The site on this target, a PemK/MazF family toxin of a type II toxin-antitoxin system from Glycomyces, posed a mixed chemical problem. Arginines, acidic side chains and an exposed loop backbone lay beside a nonpolar patch, and one nanobody had to accommodate them all. Every structure and effect described here was computed, and none was measured.

Target sequence: MTPTRGDIVRRGDTGGYGIVVTNDMLHQVSEVVILCTVVRSTSMADSFPHAIEIAAADQNLYAIPVSVHTAPASAITEIIGQAEEHQLRDIVRMLHAATSP

Starting nanobody: EVQLVESGGGLVQPGGSLRLSCAASGSISDFDYMAWYRQAPGKGRELVAGINDDGNTYYADSVKGRFTISRDNAKNTLYLQMNSLRPEDTAVYYCAFSVEGFGPYFLKFYWGQGTLVTVSS

Folding the sequences together gives this model.
């Protein structure tokens, strides 16, 4: 399966959730994606400043912008939704703010 | 504390079959992800197969079509059916269960002690 930016996904090799933040051009030339960690637990999300609630159809989901990692594209086994563009912008903005001088 | 106990390992000839079981001290329905890993002598631990709480499965390329992961909530057990076994499948097999928690990728893993599978003539 070919991931796209904004896909809300689950990894089959860990069971973990994430949002694809890398663009499709990168995915055409590499076999990796960058995921922003997503958790389902409100108590886990509350432990982190600036968690972003994701409006998924049937689940309470929370993106943790300071938690990003690479994964093989082949590890993605489920697409369960799509983040809205403003949510993607908020994730990137928070990561940029956290990494700026 | 959750404890996981593997069973079903042993010596088998190439082409044979084995079924591994993993029993949990708590309910397996409490976990988000359950998996089988293996570690051959002198090698790192590698994922063999995984199953999510929604039933979606994942297999390493080396075992696709030969191994089947499954679970039985009524018996509180995770299974690995291994068919068409090869000498390179020789390893200690571990079950692992996870939930959200403070760990890598915000996942907390619980591990069994392992069961030895030897595939040899």
């Amino acid at each position: 399966m070919t991931p796209t930016r904004g896909d809300i996904v689950r990894r089959g090799d860990t069971g973990g959730y994430g949002i694809v933040v890398t663009n499709d051009m990168l995915h055409q030339v590499s076999e990796v994606v960058i995921l922003c960690t997503v958790v389902r637990s409100t108590s886990m999300a509350d432990s982190f400043p600036h968690a972003i609630e994701i409006a998924a159809a049937d689940q309470n989901l929370y993106a943790i912008p300071v938690s990003v990692h690479t994964a093989p594209a082949s590890a993605i086994t489920e697409i369960i939704g799509q983040a809205e563009e403003h949510q993607l912008r908020d994730i990137v903005r928070m990561l940029h703010a956290a990494t700026s001088p | 504390e959750v404890q996981l106990v593997e069973s079903g390992g042993g010596l088998v000839q190439p082409g044979g079959s084995l079924r591994l079981s993993c029993a949990a001290s708590g309910s397996i329905s409490d976990f988000d992800y359950m998996a089988w890993y293996r570690q051959a002598p002198g090698k790192g631990r590698e994922l063999v197969a995984g199953i999510n709480d929604d039933g979606n499965t994942y297999y390493a390329d080396s075992v696709k079509g030969r191994f089947t992961i499954s679970r039985d909530n009524a018996k509180n057990t995770l299974y690995l059916q291994m068919n068409s076994l090869r000498p390179e499948d020789t390893a200690v097999y571990y079950c692992a269960f996870s939930v959200e928690g403070f760990g890598p990728y915000f996942l907390k893993f619980y591990w069994g002690q392992g069961t030895l599978v030897t595939v040899s003539s």

Numbering runs sequentially along each chain, not by an antibody scheme. Each round altered the nanobody and was compared with the parent sequence, the best design up to that point.

Round 1 paired N52W with D54H in CDR2, and predicted affinity decreased sharply. N52 had rested against target R10 and hydrogen-bonded to target E78, while D54 sat near the like charge of E78. The variant had no reliable pose, so crowding by tryptophan was only a guess.

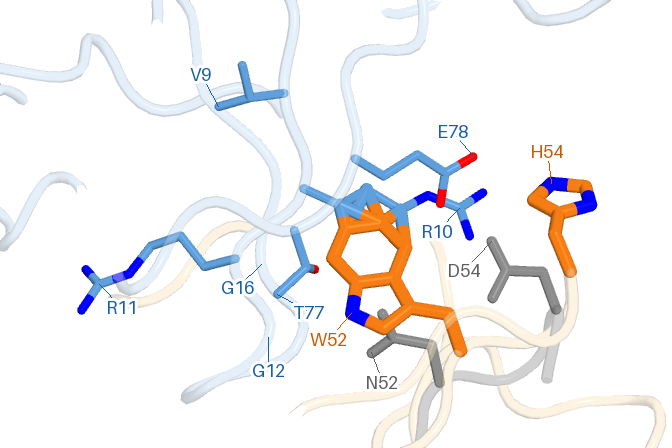
N52W and D54H near target R10 and E78, with old side chains gray, new ones orange and target residues blue. The close-ups each come from a single predicted structure, whose polar contacts are dashed; the text goes by what most predictions agree on, which may be fewer bonds.

In round 2, Y33L in CDR1 and Y58S in CDR2 were strongly disfavored by the calculation. Both tyrosines had lain against the target's G12–D13 loop, with Y33 hydrogen-bonding to its backbone. Shrinking both may have left the loop poorly covered, but the variant could not be placed with confidence.

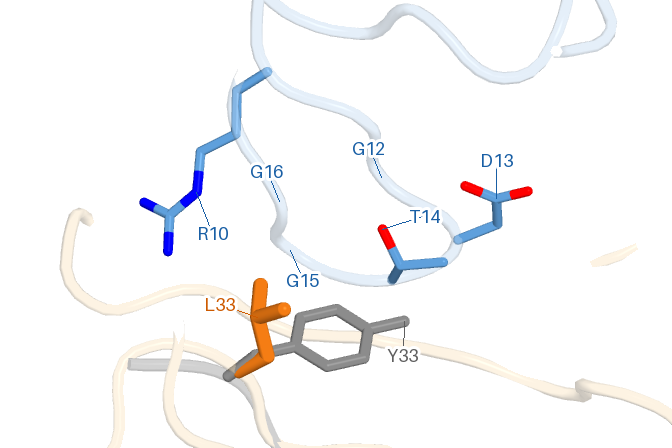
Y33L, overlaid on the earlier pose, beside target G12 through G15.

Round 3 tried S98I in CDR3, and the modelled interaction got weaker. Isoleucine, like serine, only grazed target T14. Meanwhile, nanobody Y33 lost its hydrogen bond to the target D13 backbone, and nanobody N56 switched its bond from target T77 to E78. The larger side chain apparently disturbed its neighbours without gaining packing.

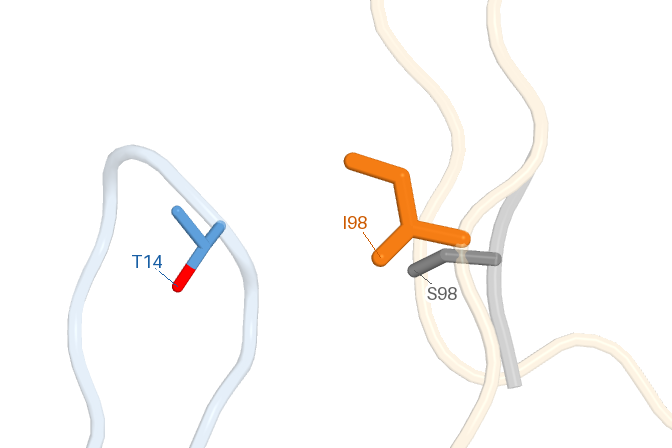
S98I beside target T14.

Y105G, in round 4, was predicted to weaken binding greatly. This CDR3 tyrosine had packed against target H69, whereas glycine made no lasting contact. Nanobody F106 also came away from target M44, and L107 from target G16, suggesting that a side chain here helped hold the loop in shape.

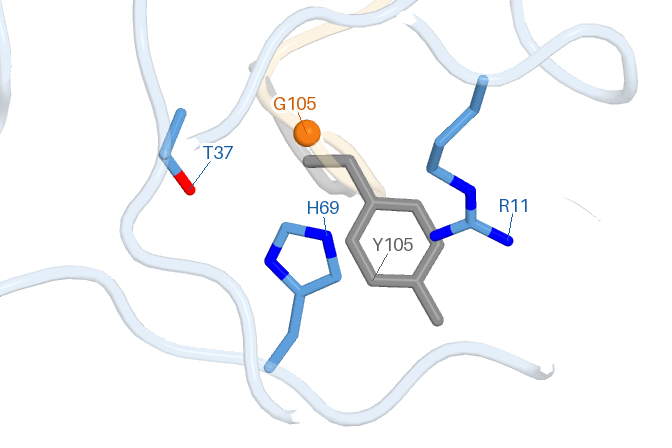
Y105G near target R11, T37 and H69.

With D54P and E100T in round 5, predicted affinity fell steeply. E100, in CDR3, had lain along target V39 and R40 and hydrogen-bonded to the backbone of R40 and S41. Threonine might not reach that far, and proline might distort CDR2, but there was no dependable pose to test either idea.

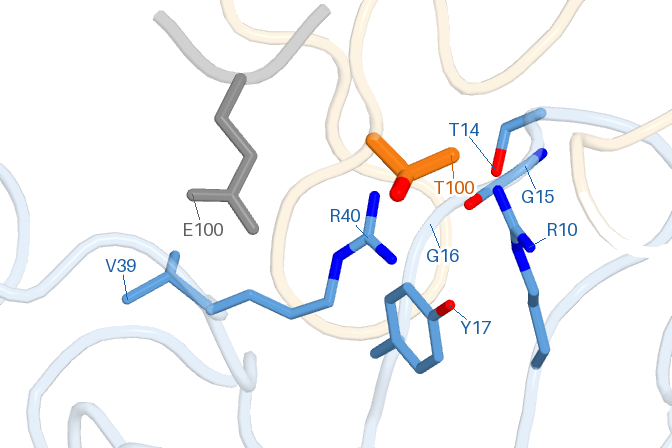
E100T, overlaid on the earlier pose, with target Y17, V39 and R40.

Round 6 combined N52I and S98N, which the calculation heavily disfavored. Isoleucine could not replace the hydrogen bond from N52 to target E78, while S98 had hardly reached the target. The pose was again uncertain, and the two effects could not be separated.

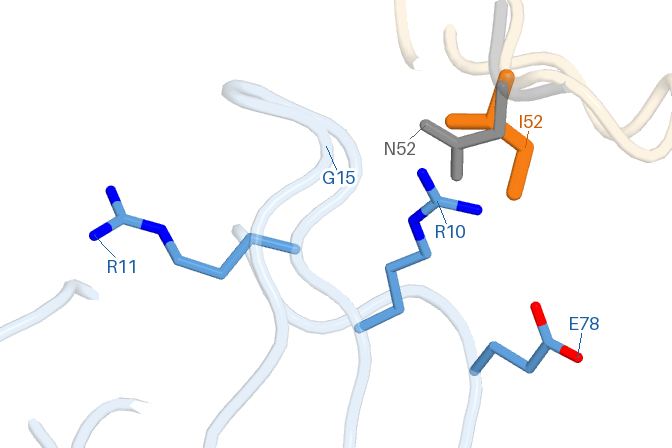
N52I near target R10 and E78.

The modelled interaction became much weaker in round 7, with E100I and F106L. Isoleucine lacked the carboxylate with which E100 bound the target backbone. F106, also in CDR3, had occupied the patch formed by target T37, V39, M44, F48 and S67. No convincing complex emerged to show which change mattered.

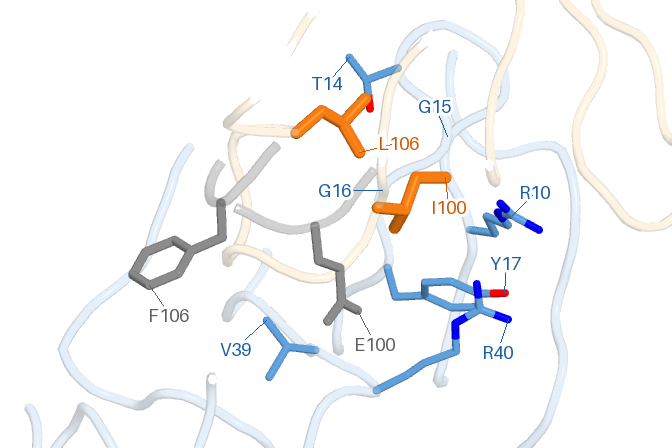
F106L and E100I, overlaid on the earlier pose, with target T14, Y17, V39 and R40.

Round 8 introduced D32E and F106G, and predicted affinity dropped far below the parent's. In CDR1, E32 kept the aspartate's backbone hydrogen bond to target R10 and salt bridge to R40. G106, however, merely brushed target T37 and M44, so the emptied nonpolar patch was the likelier cause.

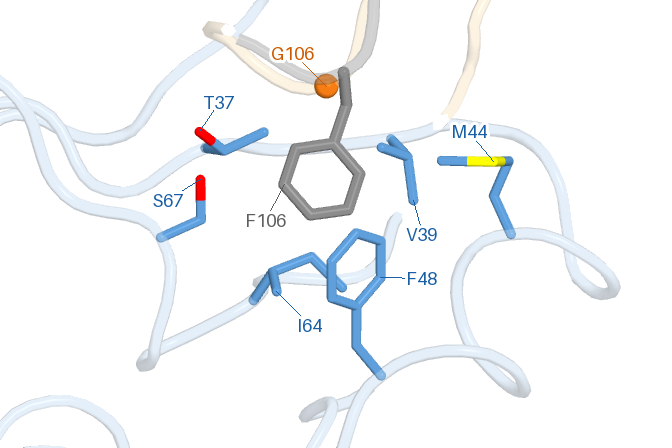
F106G facing target T37, V39, M44 and F48.

D54L and E100A, in round 9, were predicted to weaken binding severely. Leucine removed the like-charge pairing with target E78, but alanine gave up the side chain that bonded to the target's R40–S41 backbone. Without a trustworthy pose, neither could be singled out.

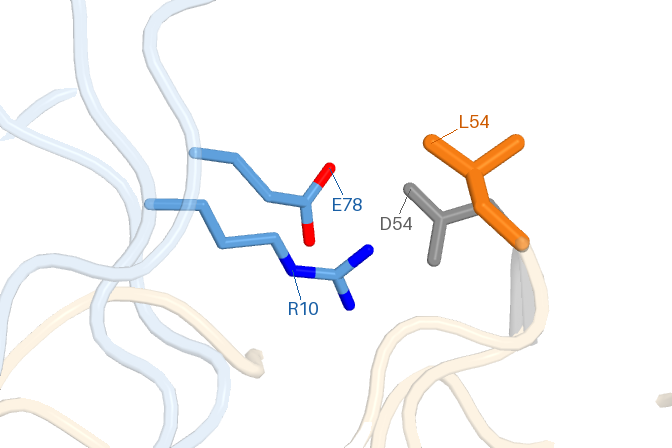
D54L, overlaid on the earlier pose, near target R10 and E78.

Round 10 tested D32E alone, and it was disfavored. Glutamate retained both polar links and added packing on target R40, so the contacts did not explain the loss. It was milder than in round 8, implying that F106G had done additional harm there.

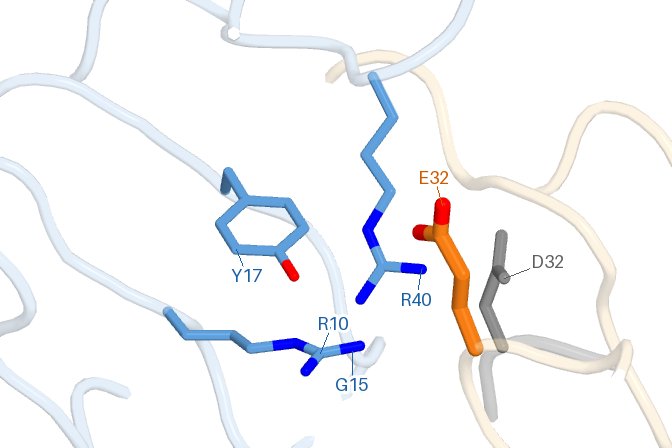
D32E with target R10, G15, Y17 and R40.

In round 11, D32L with S98I increased predicted affinity, and the pair entered the parent sequence. Leucine traded the salt bridge for packing against target G15 and R40. I98 now packed on target T14, and the backbone of nanobody F31 gained a hydrogen bond to R40. An arginine offers a nonpolar stem as well as a charge, which may have suited leucine. Since S98I alone had been disfavored, the gain presumably needed L32, by itself or in cooperation with I98.

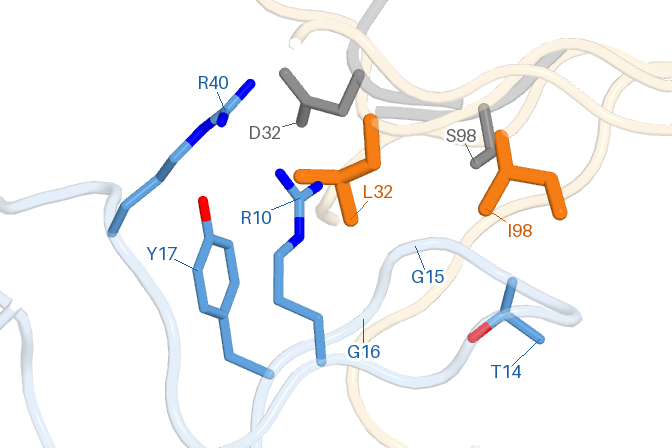
D32L and S98I with target T14, G15, Y17 and R40.

E100Y made the modelled interaction much weaker in round 12. Tyrosine packed along target V39, R40 and S41 but lost the hydrogen bond to the S41 backbone. Nanobody F31 and L32 also lost contacts with target R40, and F102 with target F48. The ring seemed to unsettle both CDR1 and CDR3.

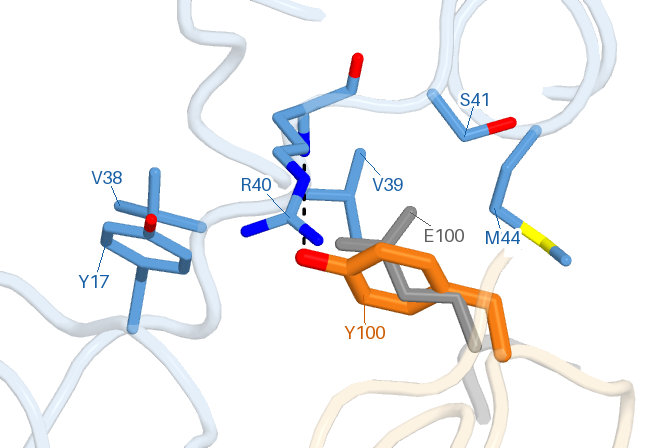
E100Y beside target V39, R40 and S41.

Round 13, Y33M with Y58H, left predicted affinity essentially unchanged, and the parent sequence was kept. Methionine still covered target D13, T14 and G15 but lost the hydrogen bond to the G12 backbone. H58 packed on G12, which Y58 had by then only skimmed, and nanobody framework Y37 bonded to the target D13 backbone. Gains and losses plausibly cancelled.

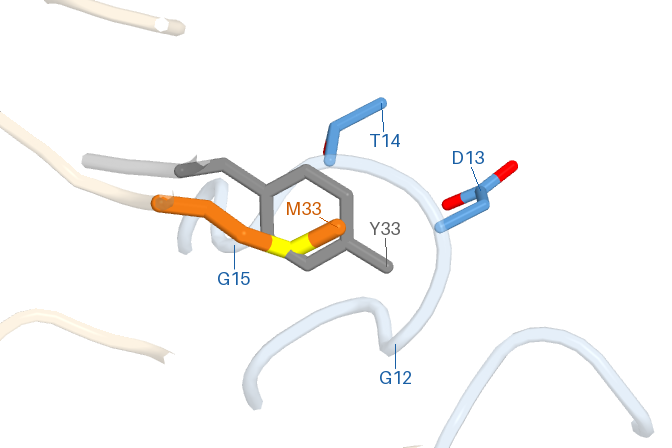
Y33M against target G12, D13, T14 and G15.

Y105K, in round 14, was neither favored nor disfavored, and was not retained. Lysine preserved the packing on target H69, although it brought a positive charge near target R11. Set beside the glycine result, this suggested that contact with H69 mattered more than aromaticity.

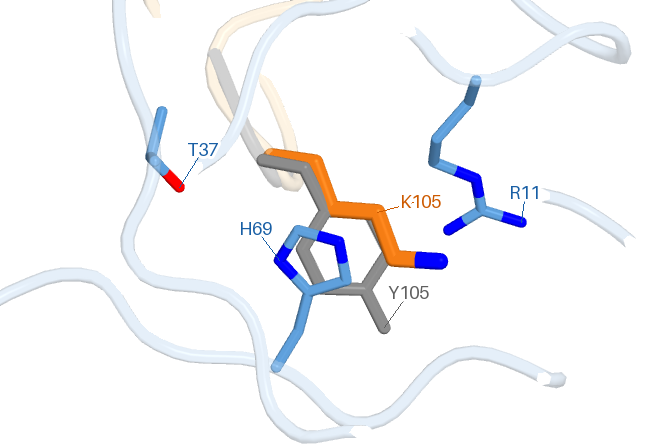
Y105K near target R11 and H69.

Round 15 brought Y105H and F106L, which were predicted to strengthen binding and were carried forward. Histidine stayed on target H69, and leucine touched the same target residues as phenylalanine had: T37, V39, M44, F48, I64 and S67. The smaller side chains may have fitted more comfortably, but the contacts showed no cause and credited neither alone. Leucine's tolerance here pointed to E100I as the likelier problem in round 7.

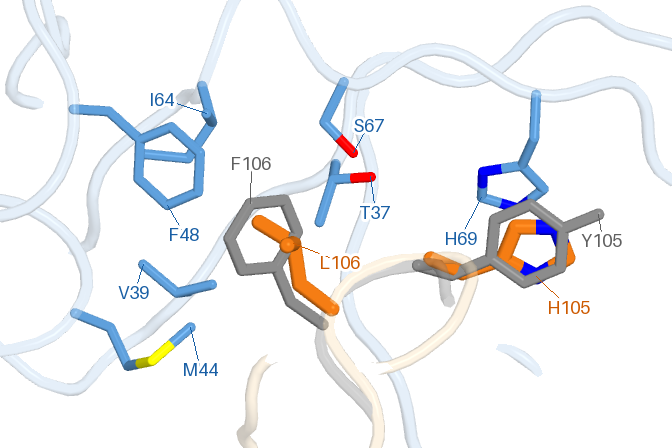
F106L and Y105H with target V39, M44, F48, I64 and H69.

The calculation favored F109Y in round 16, and it joined the parent sequence. Both CDR3 side chains made only glancing contact with target T14, so the interface offered no explanation for the benefit of the hydroxyl.

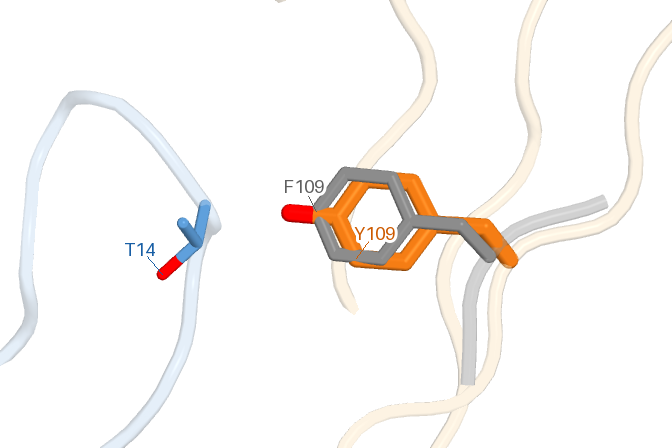
F109Y near target T14.

In round 17, D53N and L107V decreased predicted affinity substantially. D53, in CDR2, had formed salt bridges with target R10 and R40, whereas neutral asparagine kept only a hydrogen bond to R10. In CDR3, the shorter valine no longer held target T14, and nanobody I98 slipped off it too. Either loss could have mattered, and a new salt bridge from nanobody E100 to target R40 did not compensate.

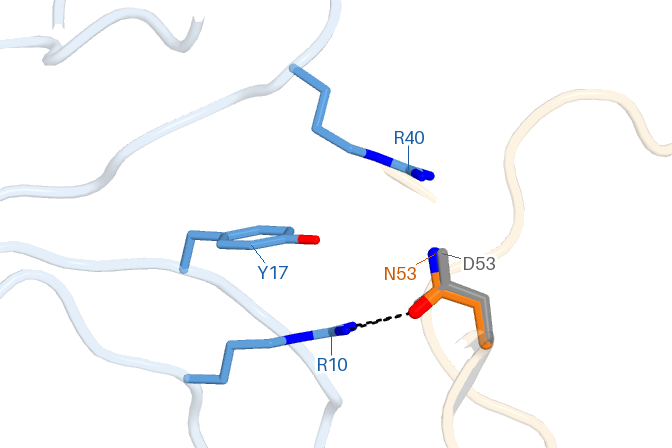
D53N with target R10, Y17 and R40.

Round 18 made G101W in CDR3, and the modelled interaction weakened drastically. Glycine had scarcely met target M44. Tryptophan lay instead against target R11, T14, G16 and H69, while nanobody L106 lost target S67. The extra contact probably came at the cost of a loop conformation that glycine allowed.

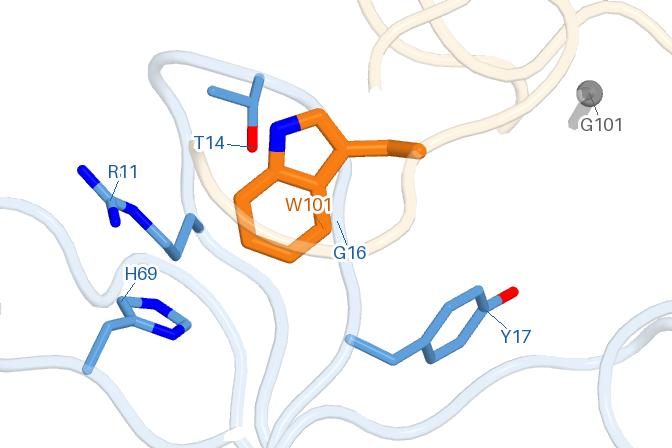
G101W with target R11, T14, G16 and H69, the old binder overlaid on the new pose.

The best design overall came from round 16 and carried D32L, S98I, Y105H, F106L and F109Y. Its interface was modelled with confidence, and its predicted binding was far stronger than that of the starting nanobody.

Final nanobody: EVQLVESGGGLVQPGGSLRLSCAASGSISDFLYMAWYRQAPGKGRELVAGINDDGNTYYADSVKGRFTISRDNAKNTLYLQMNSLRPEDTAVYYCAFIVEGFGPHLLKYYWGQGTLVTVSS

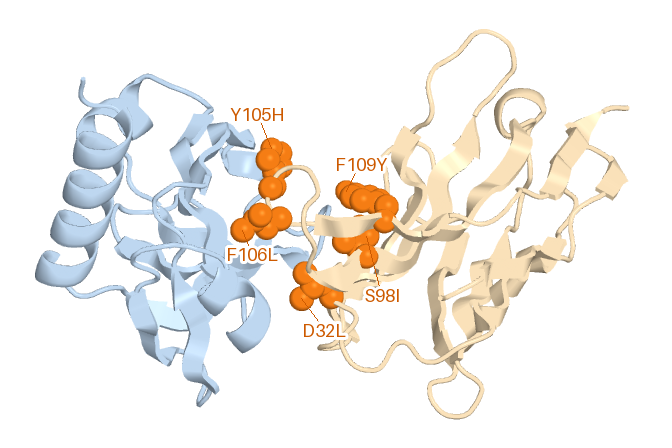
The final complex, with the target pale blue, the nanobody pale orange and side chains that differ from the start as orange spheres.

Taken together, the predictions favored a binder that met the target's arginines in complementary ways: an acidic D53 bridging R10 and R40, a nonpolar L32 against R40, and E100 bonding to the R40–S41 backbone. Small polar N52 and N56 served target E78. The target's G12–G15 loop was covered by a long side chain at nanobody position 33, with I98 and L107 on T14. The patch around target M44 and F48 took hydrophobic F102 and L106, while target H69 called for a partner at position 105, where several chemistries were tolerated. Tyrosine was preferred at 109, for reasons that remained unclear.

The calculations argued against glycine at 105 or 106, bulky rings at 100 or 101, and glutamate at 32. Every variant that altered N52, D53 or D54 also fared badly, although always with a second substitution, so that warning was less certain. Added contact was no guarantee of a predicted gain, particularly when neighbouring residues lost their own hold on the target.